Reshaping a nanobody against a TrmB domain

The target is a transcription regulator TrmB N-terminal domain-containing protein from Thermoprotei.

Target sequence: MILDRVFVKTLYMEVLETFLENPNTVMSISEISRKLNKNVGSVFRIIPELKRRNIVEELQVSPKRYAYRLNLDDPIVVRLYEFYISLRKTVEVPKPR

Starting nanobody, numbered sequentially along the chain: QVQLQESGGGTVQPGGSLKLSCSAAPEVASSIASMGWFRQAPGQEREFVAGIYLSVDSTYYADSVKGRFTISRDNAMNAVYLQMNSVKAEDTAVYYCAAAREFVPLSKREYYDYWGQGTQVTVSS

Co-folded model of the target and the binder:
Amino acid sequence: MILDRVFVKTLYMEVLETFLENPNTVMSISEISRKLNKNVGSVFRIIPELKRRNIVEELQVSPKRYAYRLNLDDPIVVRLYEFYISLRKTVEVPKPR
Amino acid sequence: QVQLQESGGGTVQPGGSLKLSCSAAPEVASSIASMGWFRQAPGQEREFVAGIYLSVDSTYYADSVKGRFTISRDNAMNAVYLQMNSVKAEDTAVYYCAAAREFVPLSKREYYDYWGQGTQVTVSS
Repeated sequence: MILDRVFVKTLYMEVLETFLENPNTVMSISEISRKLNKNVGSVFRIIPELKRRNIVEELQVSPKRYAYRLNLDDPIVVRLYEFYISLRKTVEVPKPR
Repeated sequence: QVQLQESGGGTVQPGGSLKLSCSAAPEVASSIASMGWFRQAPGQEREFVAGIYLSVDSTYYADSVKGRFTISRDNAMNAVYLQMNSVKAEDTAVYYCAAAREFVPLSKREYYDYWGQGTQVTVSS
């Protein structure tokens, strides 16, 4: 995790960084939970906050299933993504698992 | 004063292919972070076609062209291309290249700093 150089490490920040690492990827709550090795219920409680802040968009990927993607239509989110890319280049380390 | 220059427009048959090019003038090329293609048909608003974040090669497409058009770039020239395949009559428009000095919402024309003069693409039998 790179953002914990600047911000307090929380599950919210870990989920946020997962989207910043995968800006074009549509991910379900289950997929995010597996990537972070966290329980599904914990991630389920984070996603509504990211939606409310326009950080992620909700997509219907099948009739009864929803998934989420980084919201690059929001100019603040696009600037956050640009910052994240610049930070990653500065540290030049492999992306954490 | 020409900062972006399009080329490659012309007439193409339905189902055919055409490749557009956009090059940035040297004085702006190193500062460009986002590039995109927009198009405008008569009586319509200019609409997003495709865009790219240059430092990470992330590409984005309007639904109407997804799977048919491909945006790519030339590292040496800070140029971008739009490969148009399986073209349809509704692709007839003036195509504009645009660029921004930072990451911007690629589909939103108001965030772009530089615009080309446009190149006509006509799809006709």

The structures and binding outcomes that follow are all computer predictions, and none has been measured.

We begin with Tyr53→Leu, in the binder's CDR2, and the variant is predicted to bind more weakly. The tyrosine rests against Tyr81 on a target helix, whereas with leucine the model cannot place the nanobody reliably. An aliphatic side chain may be a poor substitute for the broad ring. The starting design remains our template, the best so far.

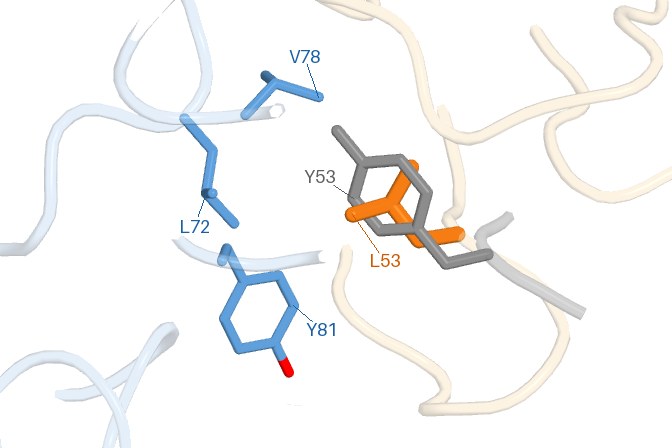
Tyr53→Leu near target Leu72, Val78 and Tyr81, with the old side chain gray, the new one orange and target residues blue. Only one of the repeated predictions is pictured each time, with dashes for its possible hydrogen bonds; a bond that most other predictions lack is treated as absent in the text.

Next comes Glu102→Thr in CDR3, which is predicted to improve binding. Glutamate forms a salt bridge with target Arg79, while threonine simply packs against it. Elsewhere, binder Tyr53 gains contact with target Val78, and binder Lys108 hydrogen-bonds to the backbone of target Asp73. These adjustments may outweigh the lost charge pair. This becomes the template.

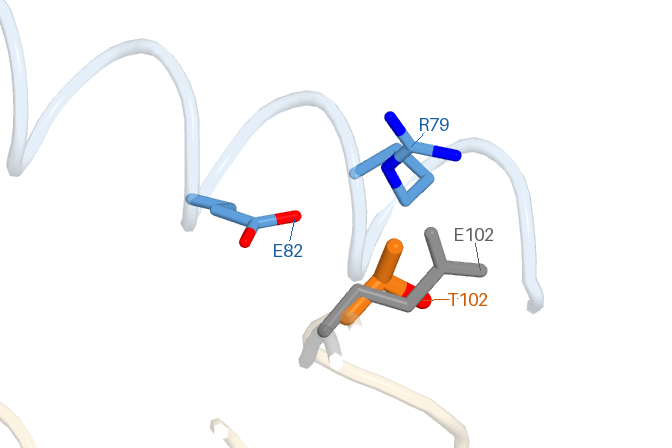
Glu102→Thr beside target Arg79 and Glu82.

With Ser58→Leu/Tyr60→Gln, both in CDR2, the nanobody is predicted to bind more tightly. Serine only grazes target Asn24, but leucine fits against Pro23, Asn24 and Tyr81. Glutamine gives up the tyrosine's hydrogen bond to Asn24 and its packing there and on target Leu72, which it just brushes. Binder Lys108 also loses its new hydrogen bond. Leucine's nonpolar contacts plausibly pay for these losses, though the replacements are not tested separately. We keep both.

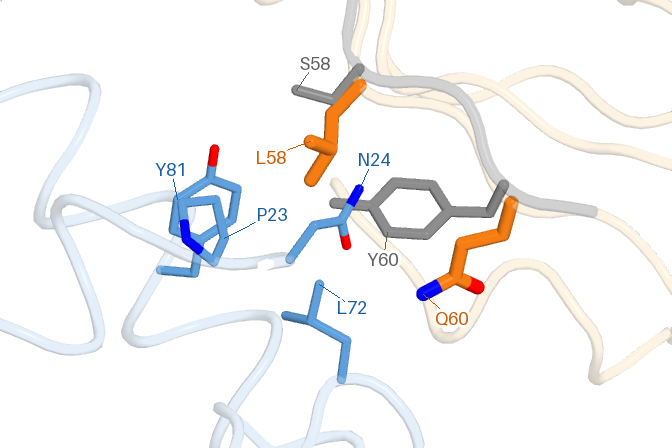
Ser58→Leu/Tyr60→Gln with target Pro23, Asn24, Leu72 and Tyr81.

The step Ile32→Leu/Phe103→Trp leaves predicted binding essentially unchanged. Binder position 32, in CDR1, makes no lasting contact either way. In CDR3, tryptophan retains phenylalanine's packing on target Tyr81 and Glu82 and reaches Ile85, but the backbone hydrogen bond to Glu82 disappears. Binder Leu58 and Thr102 also slip off target Asn24 and Arg79, respectively. Gains and losses seem to cancel, and the template stands.

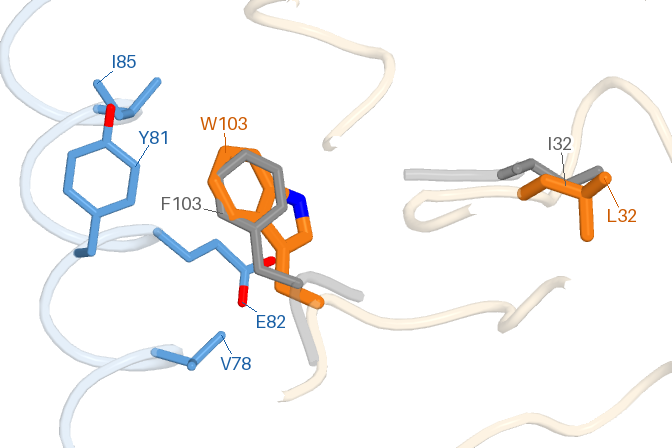
Ile32→Leu/Phe103→Trp, shown with target Val78, Tyr81, Glu82 and Ile85.

Now take Tyr53→Val/Phe103→Leu, a pair predicted to impair binding severely. In the template, the tyrosine covers target Val78 and the phenylalanine lies on Tyr81 and Glu82. Without these rings, no dependable binding arrangement emerges. Smaller side chains probably leave the helix poorly covered, although we cannot divide the blame. Neither is retained.

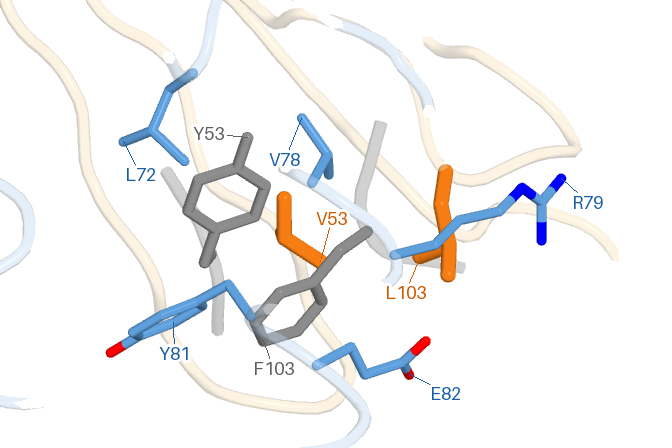
Tyr53→Val/Phe103→Leu among target Leu72, Val78, Arg79, Tyr81 and Glu82.

For Ala33→Tyr/Val104→Pro, the prediction is much weaker binding. The binder's alanine, in CDR1, skims target Glu82, and its valine, in CDR3, skims Val78. The variant's position on the target is uncertain, and such light contacts do not explain why. Tyrosine might crowd the interface, or proline might distort the loop. We stay with the template.

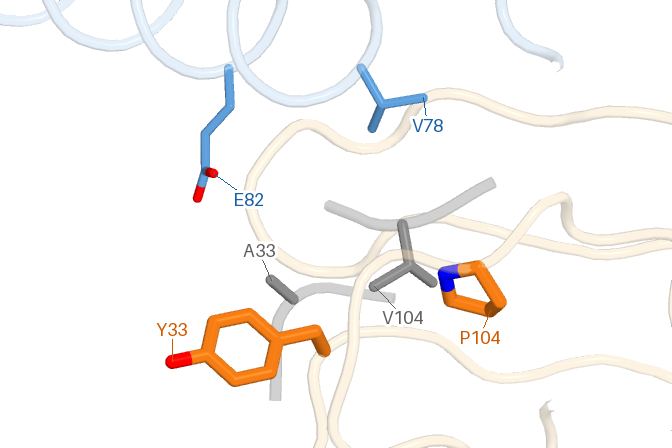
Ala33→Tyr/Val104→Pro near target Val78 and Glu82.

Back in CDR2, Leu58→Met/Thr59→Gln is predicted to bind about as well as the template. Methionine keeps leucine's contacts with target Pro23 and Asn24 while exchanging Tyr81 for Leu72. At binder position 59, a glancing contact with Asn24 becomes a backbone hydrogen bond. Another sizeable nonpolar residue appears acceptable at 58, but the pair is not carried forward.

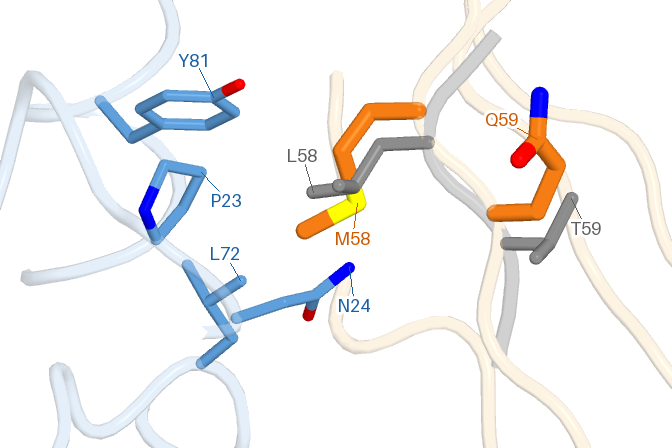
Leu58→Met/Thr59→Gln beside target Pro23, Asn24, Leu72 and Tyr81.

Our next step, Val56→Asp/Phe103→Trp/Tyr111→Phe, is predicted to improve binding. In CDR2, aspartate preserves valine's contact with target Ile85 and adds a hydrogen bond to Tyr81. Tryptophan again extends to Ile85 at the cost of the backbone bond to Glu82, and in CDR3 Phe111 sits on target Pro75 just as tyrosine does. Binder Lys66 also comes near the like-charged target Arg69. Since tryptophan brought no net gain in its earlier pairing, aspartate's hydrogen bond is a tempting explanation, but an unproven one. All three enter the template.

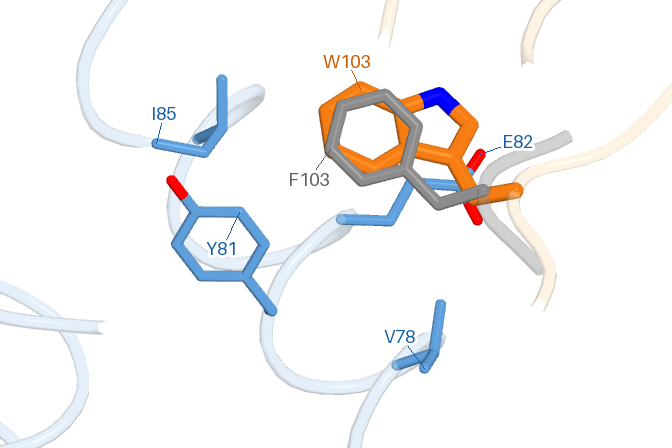
Phe103→Trp against target Val78, Tyr81, Glu82 and Ile85.

With Tyr53→Asn, the design is predicted to bind far more weakly. The binder's tyrosine packs on target Val78, and with asparagine the model finds no convincing complex. A short polar amide presumably cannot cover that nonpolar surface. Together with the leucine result, this suggests that both size and shape matter. Tyrosine stays.

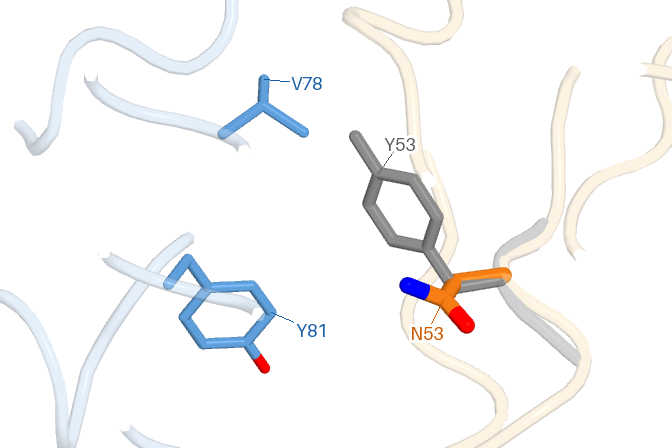
Tyr53→Asn, laid onto the template's pose, near target Val78 and Tyr81.

Nearby in CDR2, Ser55→Asp is predicted to impair binding sharply. Serine hydrogen-bonds to target Lys89 through both backbone and side chain. You might expect aspartate to welcome a lysine, yet the variant has no reliable docked position. Perhaps the carboxylate fits badly, or repels the binder's neighboring Asp56. The template keeps serine.

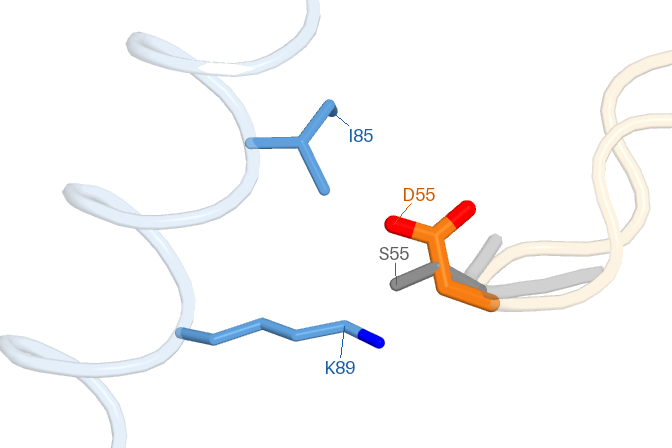
Ser55→Asp, overlaid on the template's pose, with target Ile85 and Lys89.

At the same position, Ser55→Ala makes little difference to predicted binding. The side-chain hydrogen bond to target Lys89 goes, as does binder Thr102's packing on target Arg79, but the backbone bond to Lys89 survives. So the hydroxyl looks dispensable, and a small, uncharged residue may be what counts. The template is unchanged.

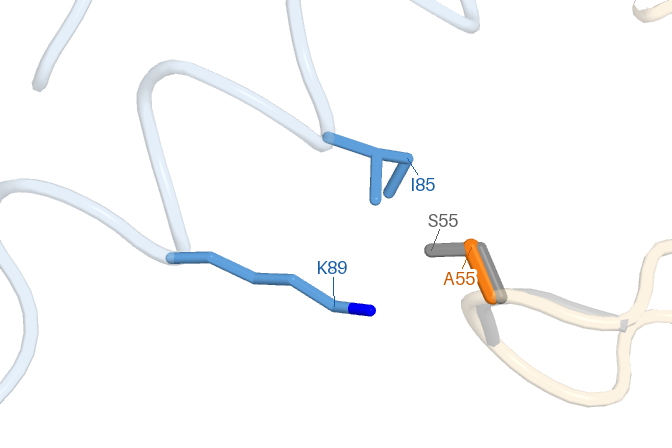
Ser55→Ala beside target Ile85 and Lys89.

The combination Leu58→Thr/Trp103→Ser/Lys108→Tyr is predicted to bind much more weakly. In the template, leucine contacts target Pro23 and Tyr81, tryptophan spans Tyr81, Glu82 and Ile85, and lysine, in CDR3, lies against Asp73. The model cannot dock the variant with any certainty. Stripping nonpolar bulk from around Tyr81 is a likely cause, though each replacement could contribute. We set them aside.

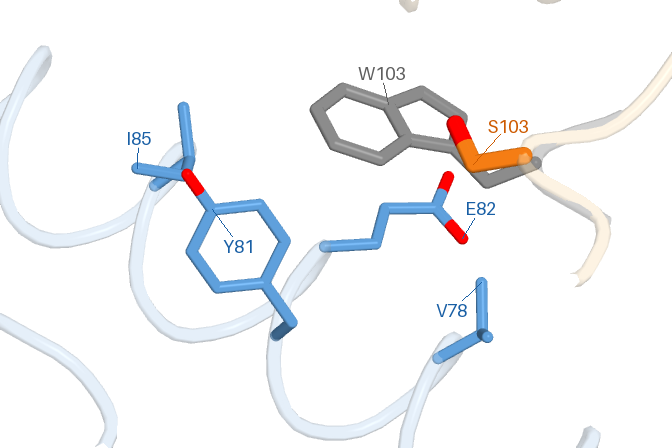
Trp103→Ser, superimposed on the template's pose, with target Val78, Tyr81, Glu82 and Ile85.

Leu58→Val, on its own, is predicted to impair binding greatly. Valine still touches target Pro23 but no longer reaches Tyr81, and binder Lys108 loses its packing on target Asp73. Being nonpolar is apparently not enough. Leucine and methionine both extend from Pro23 to the residues beyond, which a short, branched side chain seems unable to do. Leucine remains.

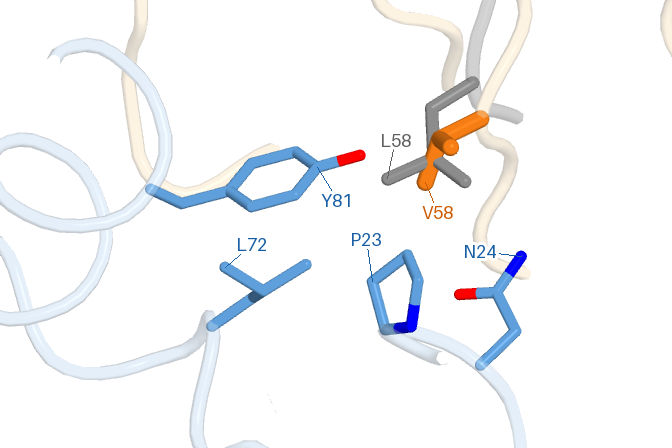
Leu58→Val among target Pro23, Asn24, Leu72 and Tyr81.

In CDR3, Thr102→Glu/Ser107→Lys yields a design predicted to bind more tightly. Glutamate packs on target Arg79, as threonine does, and restores the salt bridge. Lysine trades serine's hydrogen bond to target Asp73 for a faint contact, though its charge could suit that acidic neighborhood. Recall that removing this same glutamate helped earlier. Its value may depend on the surrounding residues, or lysine may supply the gain. The template takes both.

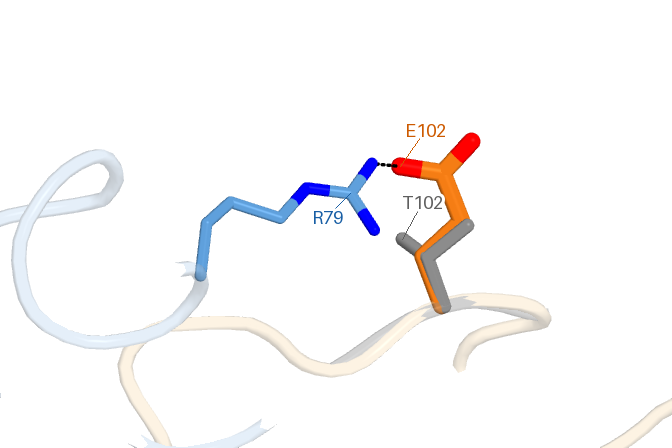
Thr102→Glu next to target Arg79.

Then we have Tyr53→Trp/Glu102→Trp, predicted to bind far more weakly. Trp53 keeps the contact with target Val78 and adds Leu72, but Trp102 loses the salt bridge and hardly meets Arg79. Binder Asp56 also stops packing on target Tyr81 and Ile85. The bulky rings may push the nanobody out of register, though either could be responsible. We adopt neither.

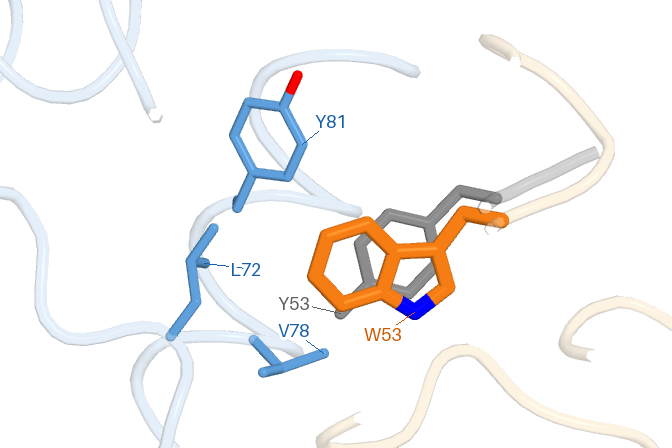
Tyr53→Trp with target Leu72, Val78 and Tyr81.

A large loss of binding is predicted for Tyr53→Arg/Asp56→Ser/Leu58→Val. These CDR2 residues normally cover target Val78, hydrogen-bond to Tyr81 beside Ile85, and reach Pro23 and Asn24, respectively. The variant settles into no trustworthy arrangement. Because valine at 58 was already damaging alone, we learn little about arginine or serine. The template holds.

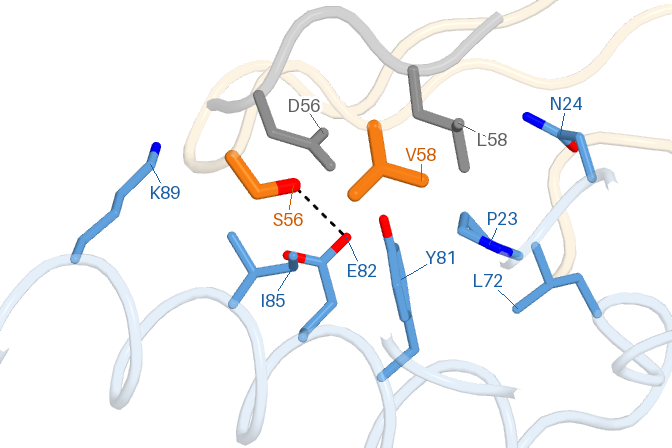
Asp56→Ser and Leu58→Val with target Pro23, Asn24, Leu72, Tyr81, Glu82, Ile85 and Lys89.

Trp103→Thr is predicted to impair binding heavily. Threonine packs on target Val78 and Glu82 and hydrogen-bonds to the latter, but abandons Tyr81 and Ile85. Binder Tyr53 shifts from Val78 to Tyr81, binder Ser55 loses its side-chain bond to target Lys89, and binder Asp56 loses its packing on Tyr81. The large ring thus seems to support CDR2's fit as well as its own. Tryptophan stays.

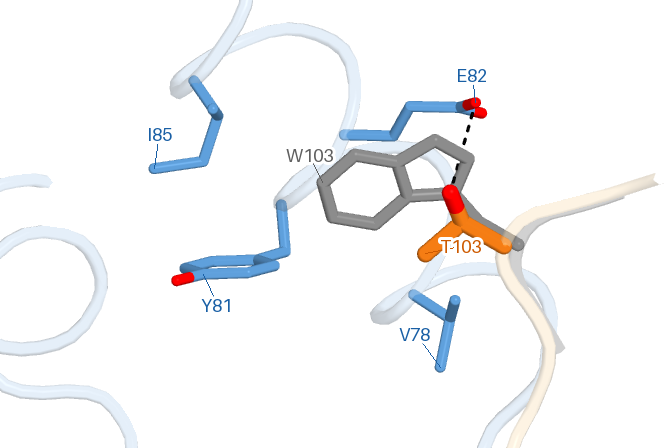
Trp103→Thr against target Val78, Tyr81, Glu82 and Ile85.

The best design overall is therefore the template formed by Thr102→Glu/Ser107→Lys. Relative to the start, it carries Val56→Asp/Ser58→Leu/Tyr60→Gln/Phe103→Trp/Ser107→Lys/Tyr111→Phe, with position 102 back at its original glutamate. It is predicted to bind far more tightly than the starting nanobody, through a confidently modelled interface.

Final sequence: QVQLQESGGGTVQPGGSLKLSCSAAPEVASSIASMGWFRQAPGQEREFVAGIYLSDDLTQYADSVKGRFTISRDNAMNAVYLQMNSVKAEDTAVYYCAAAREWVPLKKREFYDYWGQGTQVTVSS

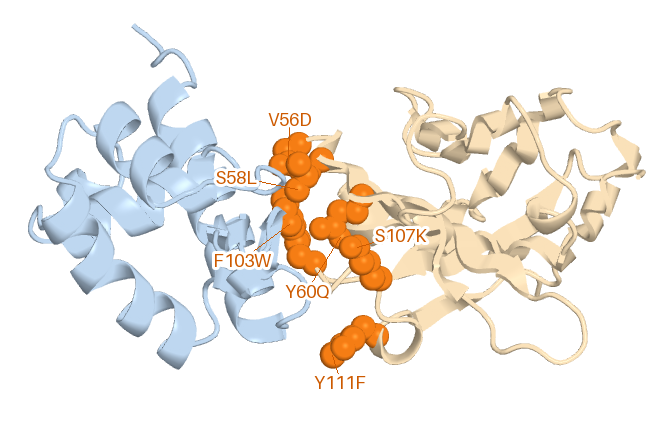
The whole final complex, with the target pale blue, the binder pale orange and side chains that differ from the start as orange spheres.

So what does this target want? The predictions favor close coverage of the helical face carrying Val78, Tyr81, Glu82 and Ile85. On the binder, that means tyrosine at 53 and a large aromatic at 103, either tryptophan or phenylalanine. Position 58 does best with leucine, or perhaps methionine, long enough to reach beyond target Pro23.

Around that core, the predictions favor a small, uncharged residue at binder 55, whose backbone bonds to target Lys89, and accommodate aspartate at 56, bonding to target Tyr81. Glutamate or threonine at binder 102 can meet target Arg79, depending on context. Binder Pro105, never varied, lies across target Asp73, Pro75 and Val78, flanked by Lys108 on Asp73 and an aromatic at 111 on Pro75.

The models argue against shrinking binder residues 53, 58 or 103, against aspartate at 55, and against paired tryptophans at 53 and 102 or tyrosine at 33 with proline at 104. Above all, they favor preserving the packing around target Tyr81, since a new polar contact nearby does not make up for its loss.